Engineer: What is the target?

Analyst: A Pseudomonas histidine kinase, possibly just one domain of it.

Engineer: The target sequence is: MHQPYVLIHQARPSHQILLHQALNAQGMFHVRISETSADLDACLNADHRPDLLILDHAMPTRAGLALLEQQHRTRALLFVGQATPERRNLAQEARNRGLWVLAELPWPLSMPSLQRALQALQVRPWRRIQTVTSAPHAH

The starting binder, a nanobody, is: QVQLQESGGGLVQPGGSLRLSCAASGSGVSLSTMGWYRQAPGKQRELVAAINSSGSTGYADSVKGRFTISRDNAKNTVYLQMNSLKPEDTAVYYCTALSSRSFRLYWGQGTQVTVSS

The predicted pose of the binder on its target:
């Protein structure tokens, strides 16, 4: 495997540019943007599935839950933004469903925190998805 | 390849206005989100404004209410209308664009904006 394929699903154009620039600064250049649920579905149903899907932590709860119920086409998730305490925490819902959440990062984006999250992606085999709790990658 | 060319910078008094333009050219130009960064001397680049292909916008807090980003998709051009300019707005302004074909982030060469009495 050479470079991870990262899909950014963000509706706000400022967040799209900031995340893309931040990933490029970390040496990740296979980066795509989706803005709508239709764009996201098209990307997730293509032959090349993302290794990492970056989601807006503030996205509408119904849309987020629907995505998580159908999400089996990516290896890992990263949530960026703030979850409102009065609403469902989508990252926790993803974890409850056995999905791999690398991190929850707030705005403004911390480059050291992003780097640490992306390094975790390199530790686990990207082709291996288990139906049970994942064992730590042997090091 | 996509090339971005900014224009419209210059010297202006505080309270004045400027309109920046950035035209994209090259083979296979297909752009999704476009935006403007600025970099003041000795400072890091900061995102000023961004606009997606459907016209949705975002602004830095420091420019909300004073700056307006817009685009002409037929011309592959993005604009920044800068009103009520302050000395703190003095910077090199860079156009940036995401290619929907290559998924690359392209940058212009920059245009100087100077706000001084």
């Amino acid at each position: 495997m050479h470079q991870p394929y990262v899909l950014i699903h963000q509706a706000r154009p400022s967040h799209q540019i900031l995340l893309h620039q931040a990933l490029n600064a970390q040496g990740m250049f296979h980066v795509r943007i989706s803005e709508t649920s239709a764009d996201l579905d098209a990307c997730l149903n293509a032959d090349h599935r993302p290794d990492l899907l970056i989601l807006d932590h503030a996205m509408p709860t119904r849309a987020g839950l629907a995505l998580l119920e159908q999400q089996h086409r990516t290896r890992a998730l990263l949530f960026v933004g703030q979850a409102t305490p009065e609403r469902r925490n989508l990252a926790q819902e993803a974890r409850n469903r056995g999905l791999w959440v690398l991190a929850e990062l707030p705005w403004p984006l911390s480059m050291p925190s992003l780097q640490r999250a992306l390094q975790a992606l390199q530790v686990r085999p990207w082709r291996r998805i288990q139906t049970v709790t994942s064992a730590p990658h042997a090091h | 390849q996509v090339q971005l060319q900014e224009s419209g910078g210059g010297l202006v008094q505080p309270g004045g206005s400027l309109r920046l333009s950035c035209a994209a050219s090259g083979s296979g130009v297909s752009l999704s989100t476009m935006g403007w960064y600025r970099q003041a001397p000795g400072k890091q680049r900061e995102l000023v404004a961004a606009i997606n292909s459907s016209g949705s916008t975002g602004y830095a807090d420091s420019v909300k209410g004073r700056f307006t980003i817009s685009r002409d998709n037929a011309k592959n051009t993005v604009y920044l209308q800068m009103n009520s300019l302050k000395p703190e707005d003095t910077a090199v302004y860079y156009c940036t664009a995401l290619s929907s074909r290559s998924f690359r982030l392209y940058w212009g060469q920059g245009t100087q904006v100077t706000v001084s009495s």

Where is the site?

Analyst: Numbering each chain sequentially, it covers a target helix from Pro13 to Asn24, a strand from Val31 to Ile33, and loop residues Ala11 and Glu35. These structures and all the effects of replacements come from computation, not experiment.

Engineer: Is G35T, in CDR1, likely to make the binder stickier?

Analyst: No, likely less sticky. Binder Gly35 only grazes target Ile17, and with threonine no reliable pose emerges. A branched side chain may not fit there in this binding arrangement.

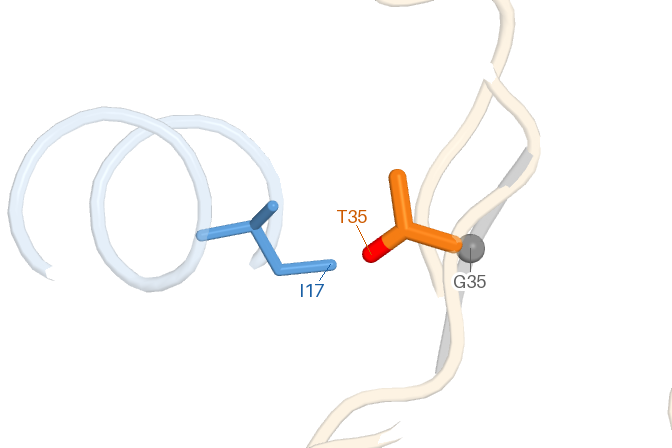
G35T near target Ile17, with the variant overlaid on the earlier pose, the old side chain gray, the new one orange and target residues blue. Only one of the repeated predictions is pictured each time, with dashes for its possible hydrogen bonds; the text goes by what most predictions agree on, which may be fewer bonds.

Engineer: After L105Y, in CDR3, does binding go down?

Analyst: Yes, it is predicted to. Binder Leu105 rests against target Gln21, and tyrosine also reaches Ile17 and His20. Binder Tyr37 and Ser53 gain hydrogen bonds to target Gln21 and Glu35, but binder Thr96 loses target Ile17. The ring may disturb that packing, so added contacts need not mean a better fit.

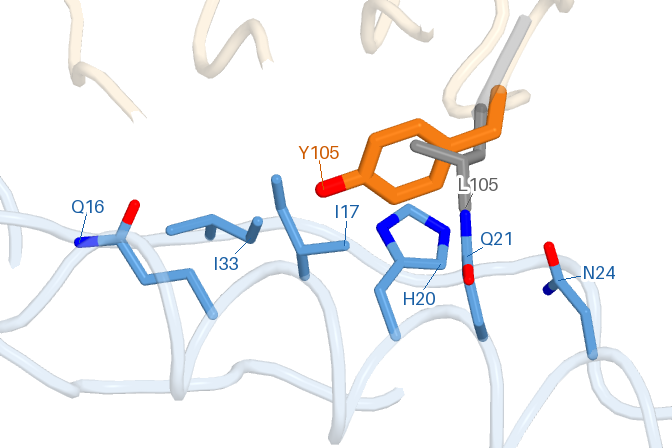
L105Y with target Gln16, Ile17, His20, Gln21, Asn24 and Ile33.

Engineer: Evaluate the effect of S102T on affinity.

Analyst: Predicted affinity increases, and this variant becomes the working design. Neither residue at this CDR3 position holds a steady target contact, so contacts don't explain the gain. Threonine's extra methyl might restrict the loop's shape.

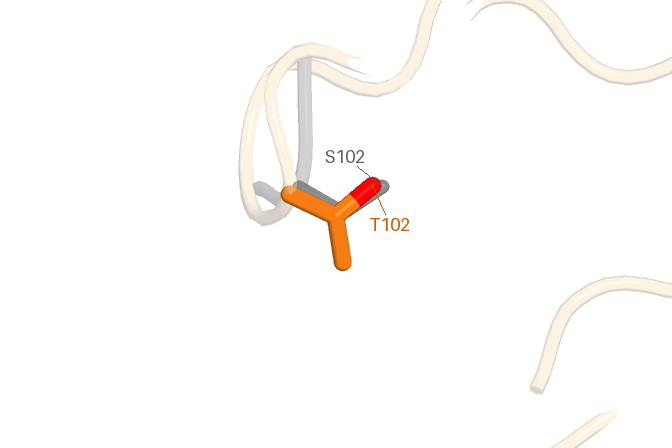
S102T, with no target residue close enough to be drawn.

Engineer: Are S56E and F103I together bad news for binding?

Analyst: Yes, predicted binding suffers greatly. In CDR3, the backbone of binder Phe103 hydrogen-bonds to target His20 while its ring lies against target Arg32. Isoleucine loses both and merely brushes nearby residues. In CDR2, position 56 stays marginal near target Pro13. I suspect the lost grip at 103, though the replacements aren't separated.

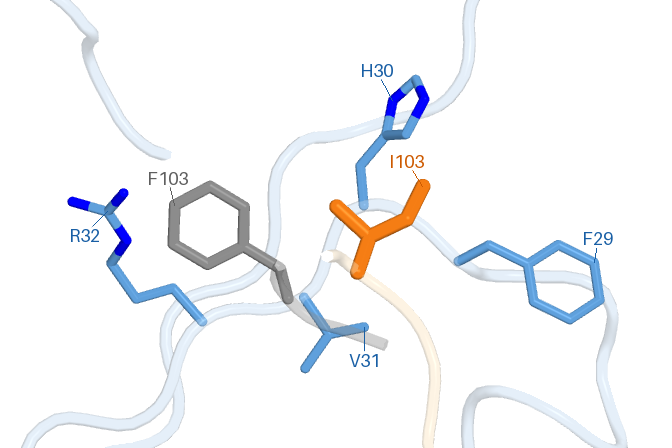
F103I with target Phe29, His30, Val31 and Arg32.

Engineer: Does I51L weaken binding?

Analyst: Yes, in the prediction it does. Either side chain at this CDR2 position hardly reaches target Pro13. Binder Asn52 gains contact with target Pro13 and a hydrogen bond to the Ala11 backbone, while binder Leu98 loses target Ile17. The cost may be indirect, through a small shift in how the binder sits.

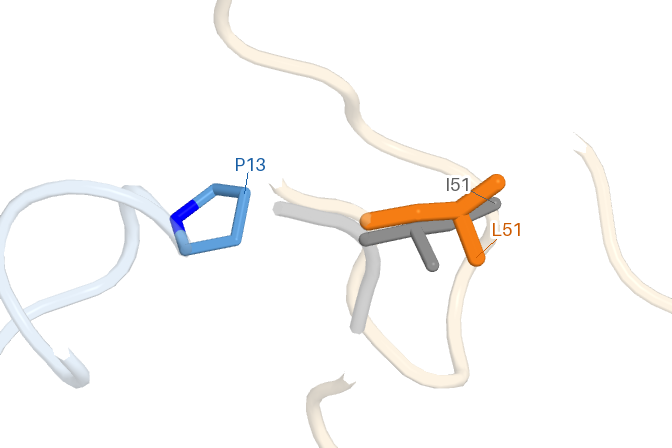
I51L near target Pro13.

Engineer: Are S32L and L105N likely to make it stickier?

Analyst: No, likely far less sticky, with no dependable pose. Binder Ser32, in CDR1, has no steady target contact, whereas Leu105 lies against target His20 and Gln21 in the working design. Polar asparagine may cover that helix surface poorly, but Leu32 could also contribute.

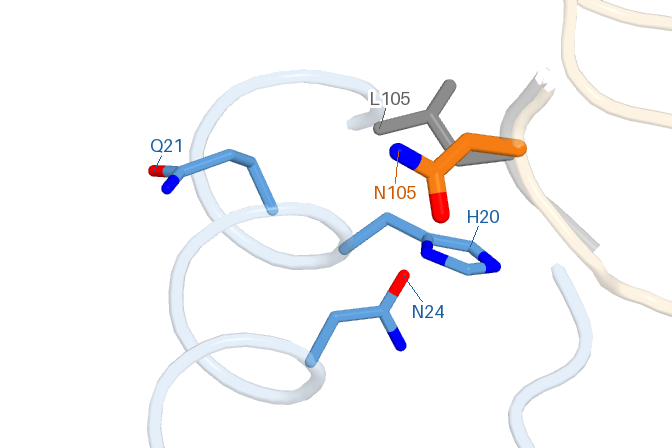
L105N with target His20, Gln21 and Asn24, the variant overlaid on the earlier pose.

Engineer: With G35N and S53A, does binding go down?

Analyst: No, predicted binding stays about level, and the working design is unchanged. The pose differs, however. Binder Asn35 meets target Gln21 and hydrogen-bonds to Asn24, where glycine skims Ile17. In CDR2, Ala53 loses serine's faint contact with target Glu35. Together with G35T, this suggests the original pose has little room at binder position 35.

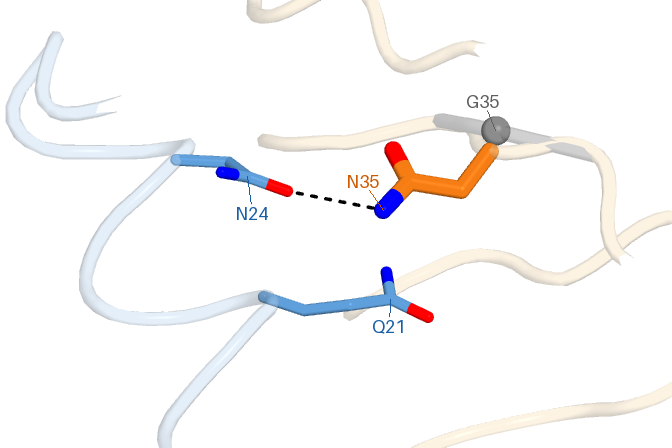
G35N with target Gln21 and Asn24, the old binder overlaid on the new pose.

Engineer: What does A50L do to affinity?

Analyst: Predicted affinity decreases sharply. Binder Ala50, in CDR2, nestles against target Pro13 and Ser14 at the start of the helix. With leucine, the binder finds no convincing pose, probably because a space suited to a methyl group cannot take the extra bulk.

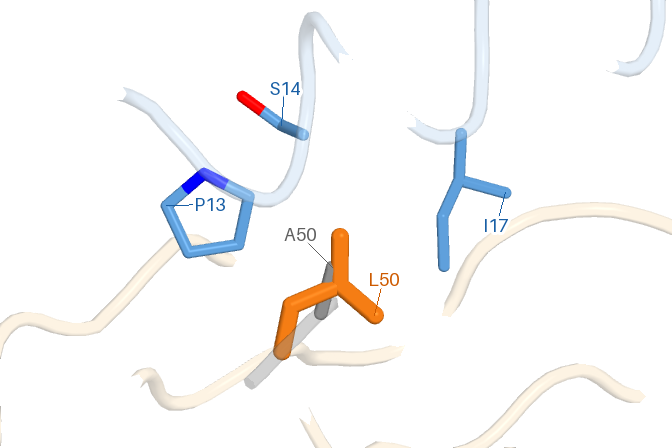
A50L with target Pro13, Ser14 and Ile17.

Engineer: Is F103H bad news for binding?

Analyst: No, good news: predicted binding rises greatly, making this the working design. Binder His103 keeps the backbone hydrogen bond to target His20 and the contact with Arg32, and adds a hydrogen bond to Arg32. Histidine is flat like phenylalanine but has ring nitrogens, which plausibly suits a strand offering both packing and polar partners.

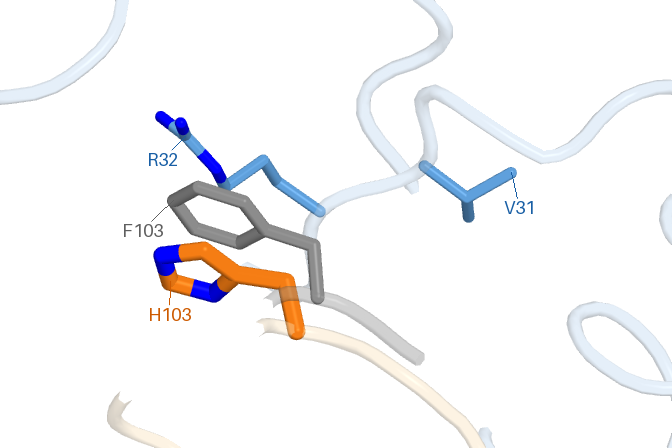
F103H with target Val31 and Arg32.

Engineer: Do N52S and G58N, both in CDR2, weaken binding?

Analyst: Yes, they are predicted to. Binder Ser52 keeps asparagine's hydrogen bond to target Glu35 and adds contact with Pro13. Binder Asn58 meets target Pro13 and hydrogen-bonds to Ser14, both of which glycine only skims. Despite further gains elsewhere, the binder's framework residues Leu47 and Trp107 lose target Leu18 and Gln21, respectively. The new polar contacts may not repay that lost packing.

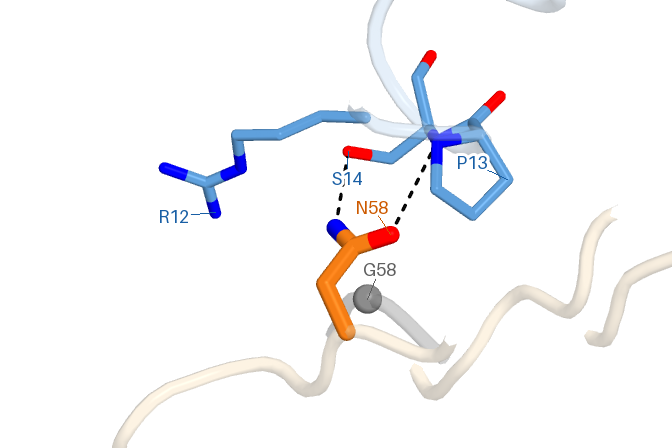
G58N with target Arg12, Pro13 and Ser14.

Engineer: Are S56K and T96G likely to make it stickier?

Analyst: No, likely less sticky. Binder Lys56 leans on target Pro13 more than serine does, and Asn52 joins it there. In CDR3, however, Thr96 sits against target Ile17, which glycine scarcely reaches. Uncovering that hydrophobic side chain may outweigh the gain, though the pair alone cannot establish this.

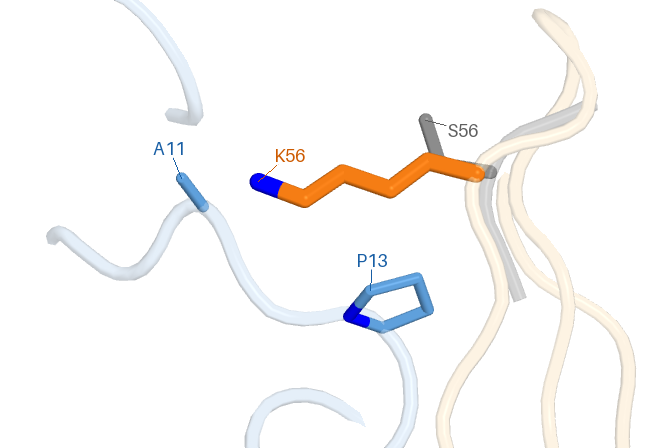
S56K with target Ala11 and Pro13.

Engineer: After S30G and L105N, does binding go down?

Analyst: Yes, predicted binding falls steeply, and no pose is trustworthy. Binder Ser30, in CDR1, has no lasting target contact, while Leu105 covers target His20 and Gln21. Both variants containing Asn105 lose the pose, which points toward that replacement without isolating it.

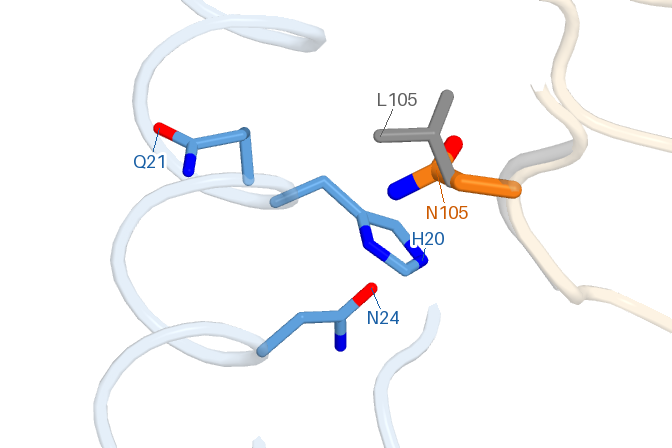
L105N beside target His20, Gln21 and Asn24, the variant overlaid on the earlier pose.

Engineer: Evaluate T96G by itself.

Analyst: Predicted affinity decreases greatly. The binder again gives up most of its contact with target Ile17 at this position, and its Asn52 gains target Pro13 but loses the hydrogen bond to Glu35. Threonine's side chain appears to support the fit against the helix. The milder loss alongside S56K suggests that lysine partly compensates.

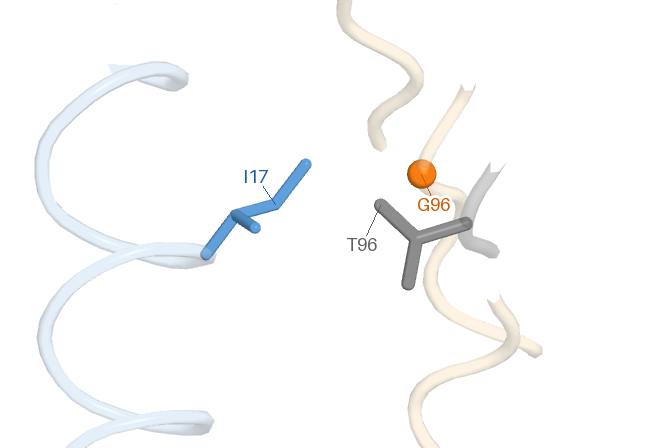
T96G near target Ile17.

Engineer: Are L98I and S100A, both in CDR3, bad news?

Analyst: No, predicted binding rises, and both enter the working design. Binder Ile98 touches target His20 and Ile33 just as leucine does, and position 100 has no steady target contact either way. The contacts don't explain the gain, and neither replacement can take the credit alone.

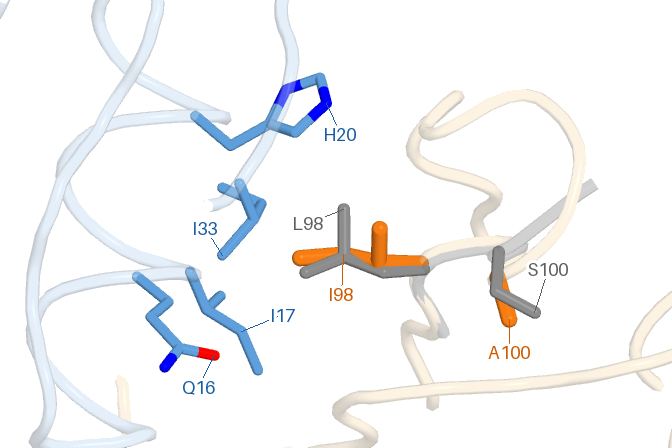
L98I and S100A with target Gln16, Ile17, His20 and Ile33.

Engineer: Do T33V and H103F weaken binding?

Analyst: Yes, in the model they do. In CDR1, binder Val33 still touches target Pro13, Gln16 and Ile17, but lacks the hydroxyl for threonine's hydrogen bond to Gln16. Binder Phe103 keeps the backbone bond to target His20 and the contact with Arg32, but only rests against Ile33, whose backbone His103 hydrogen-bonds to in the working design. Binder Ile98 gains target Ile17, yet nonpolar contact seems a poor exchange for those bonds. This agrees with F103H, although the share due to T33V is unknown.

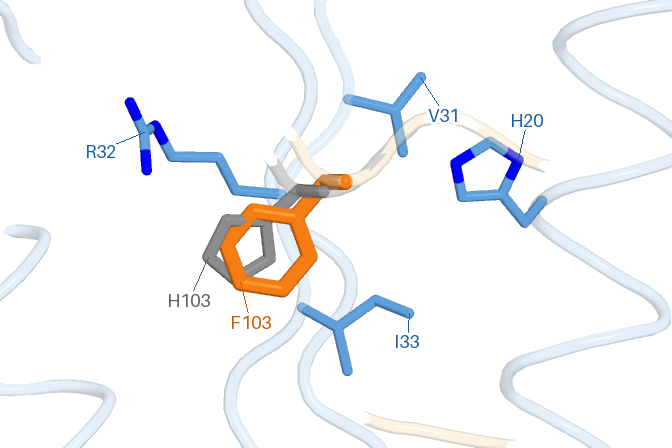
H103F with target His20, Val31, Arg32 and Ile33.

Engineer: Which design is best overall?

Analyst: The one carrying L98I, S100A, S102T and F103H. It is predicted to bind far better than the start, with a confidently modelled interface.

Its sequence is: QVQLQESGGGLVQPGGSLRLSCAASGSGVSLSTMGWYRQAPGKQRELVAAINSSGSTGYADSVKGRFTISRDNAKNTVYLQMNSLKPEDTAVYYCTAISARTHRLYWGQGTQVTVSS

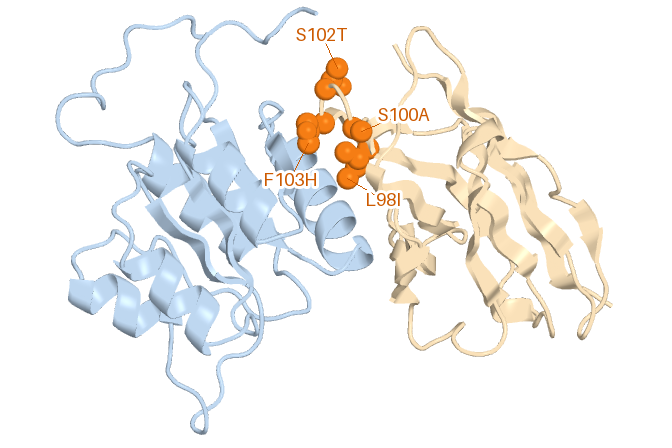
The final complex, with the target pale blue, the binder pale orange and side chains that differ from the start as orange spheres.

Engineer: What does this target want from a binder?

Analyst: The predictions favor close, modestly sized packing along its helix. Binder Thr33, Tyr37 and Thr96 surround target Ile17, while binder Ala50 covers Pro13 and Ser14, and Leu47 covers Ser14 and Leu18. Aliphatic side chains suit binder positions 98 and 105, both against target His20, with binder Trp107 joining Leu105 at target Gln21.

They also favor well-placed hydrogen bonds: binder Thr33 to target Gln16, binder Asn52 to target Glu35, and especially the polar ring of binder His103 at the target strand, with its backbone tied to target His20. Binder Thr102 helps without steady contact.

They argue against added bulk at binder positions 35 and 50, leucine at 51, glycine at 96 and tyrosine at 105. Less certainly, avoid isoleucine at 103, asparagine at 105, and new polar contacts that cost existing packing on the helix.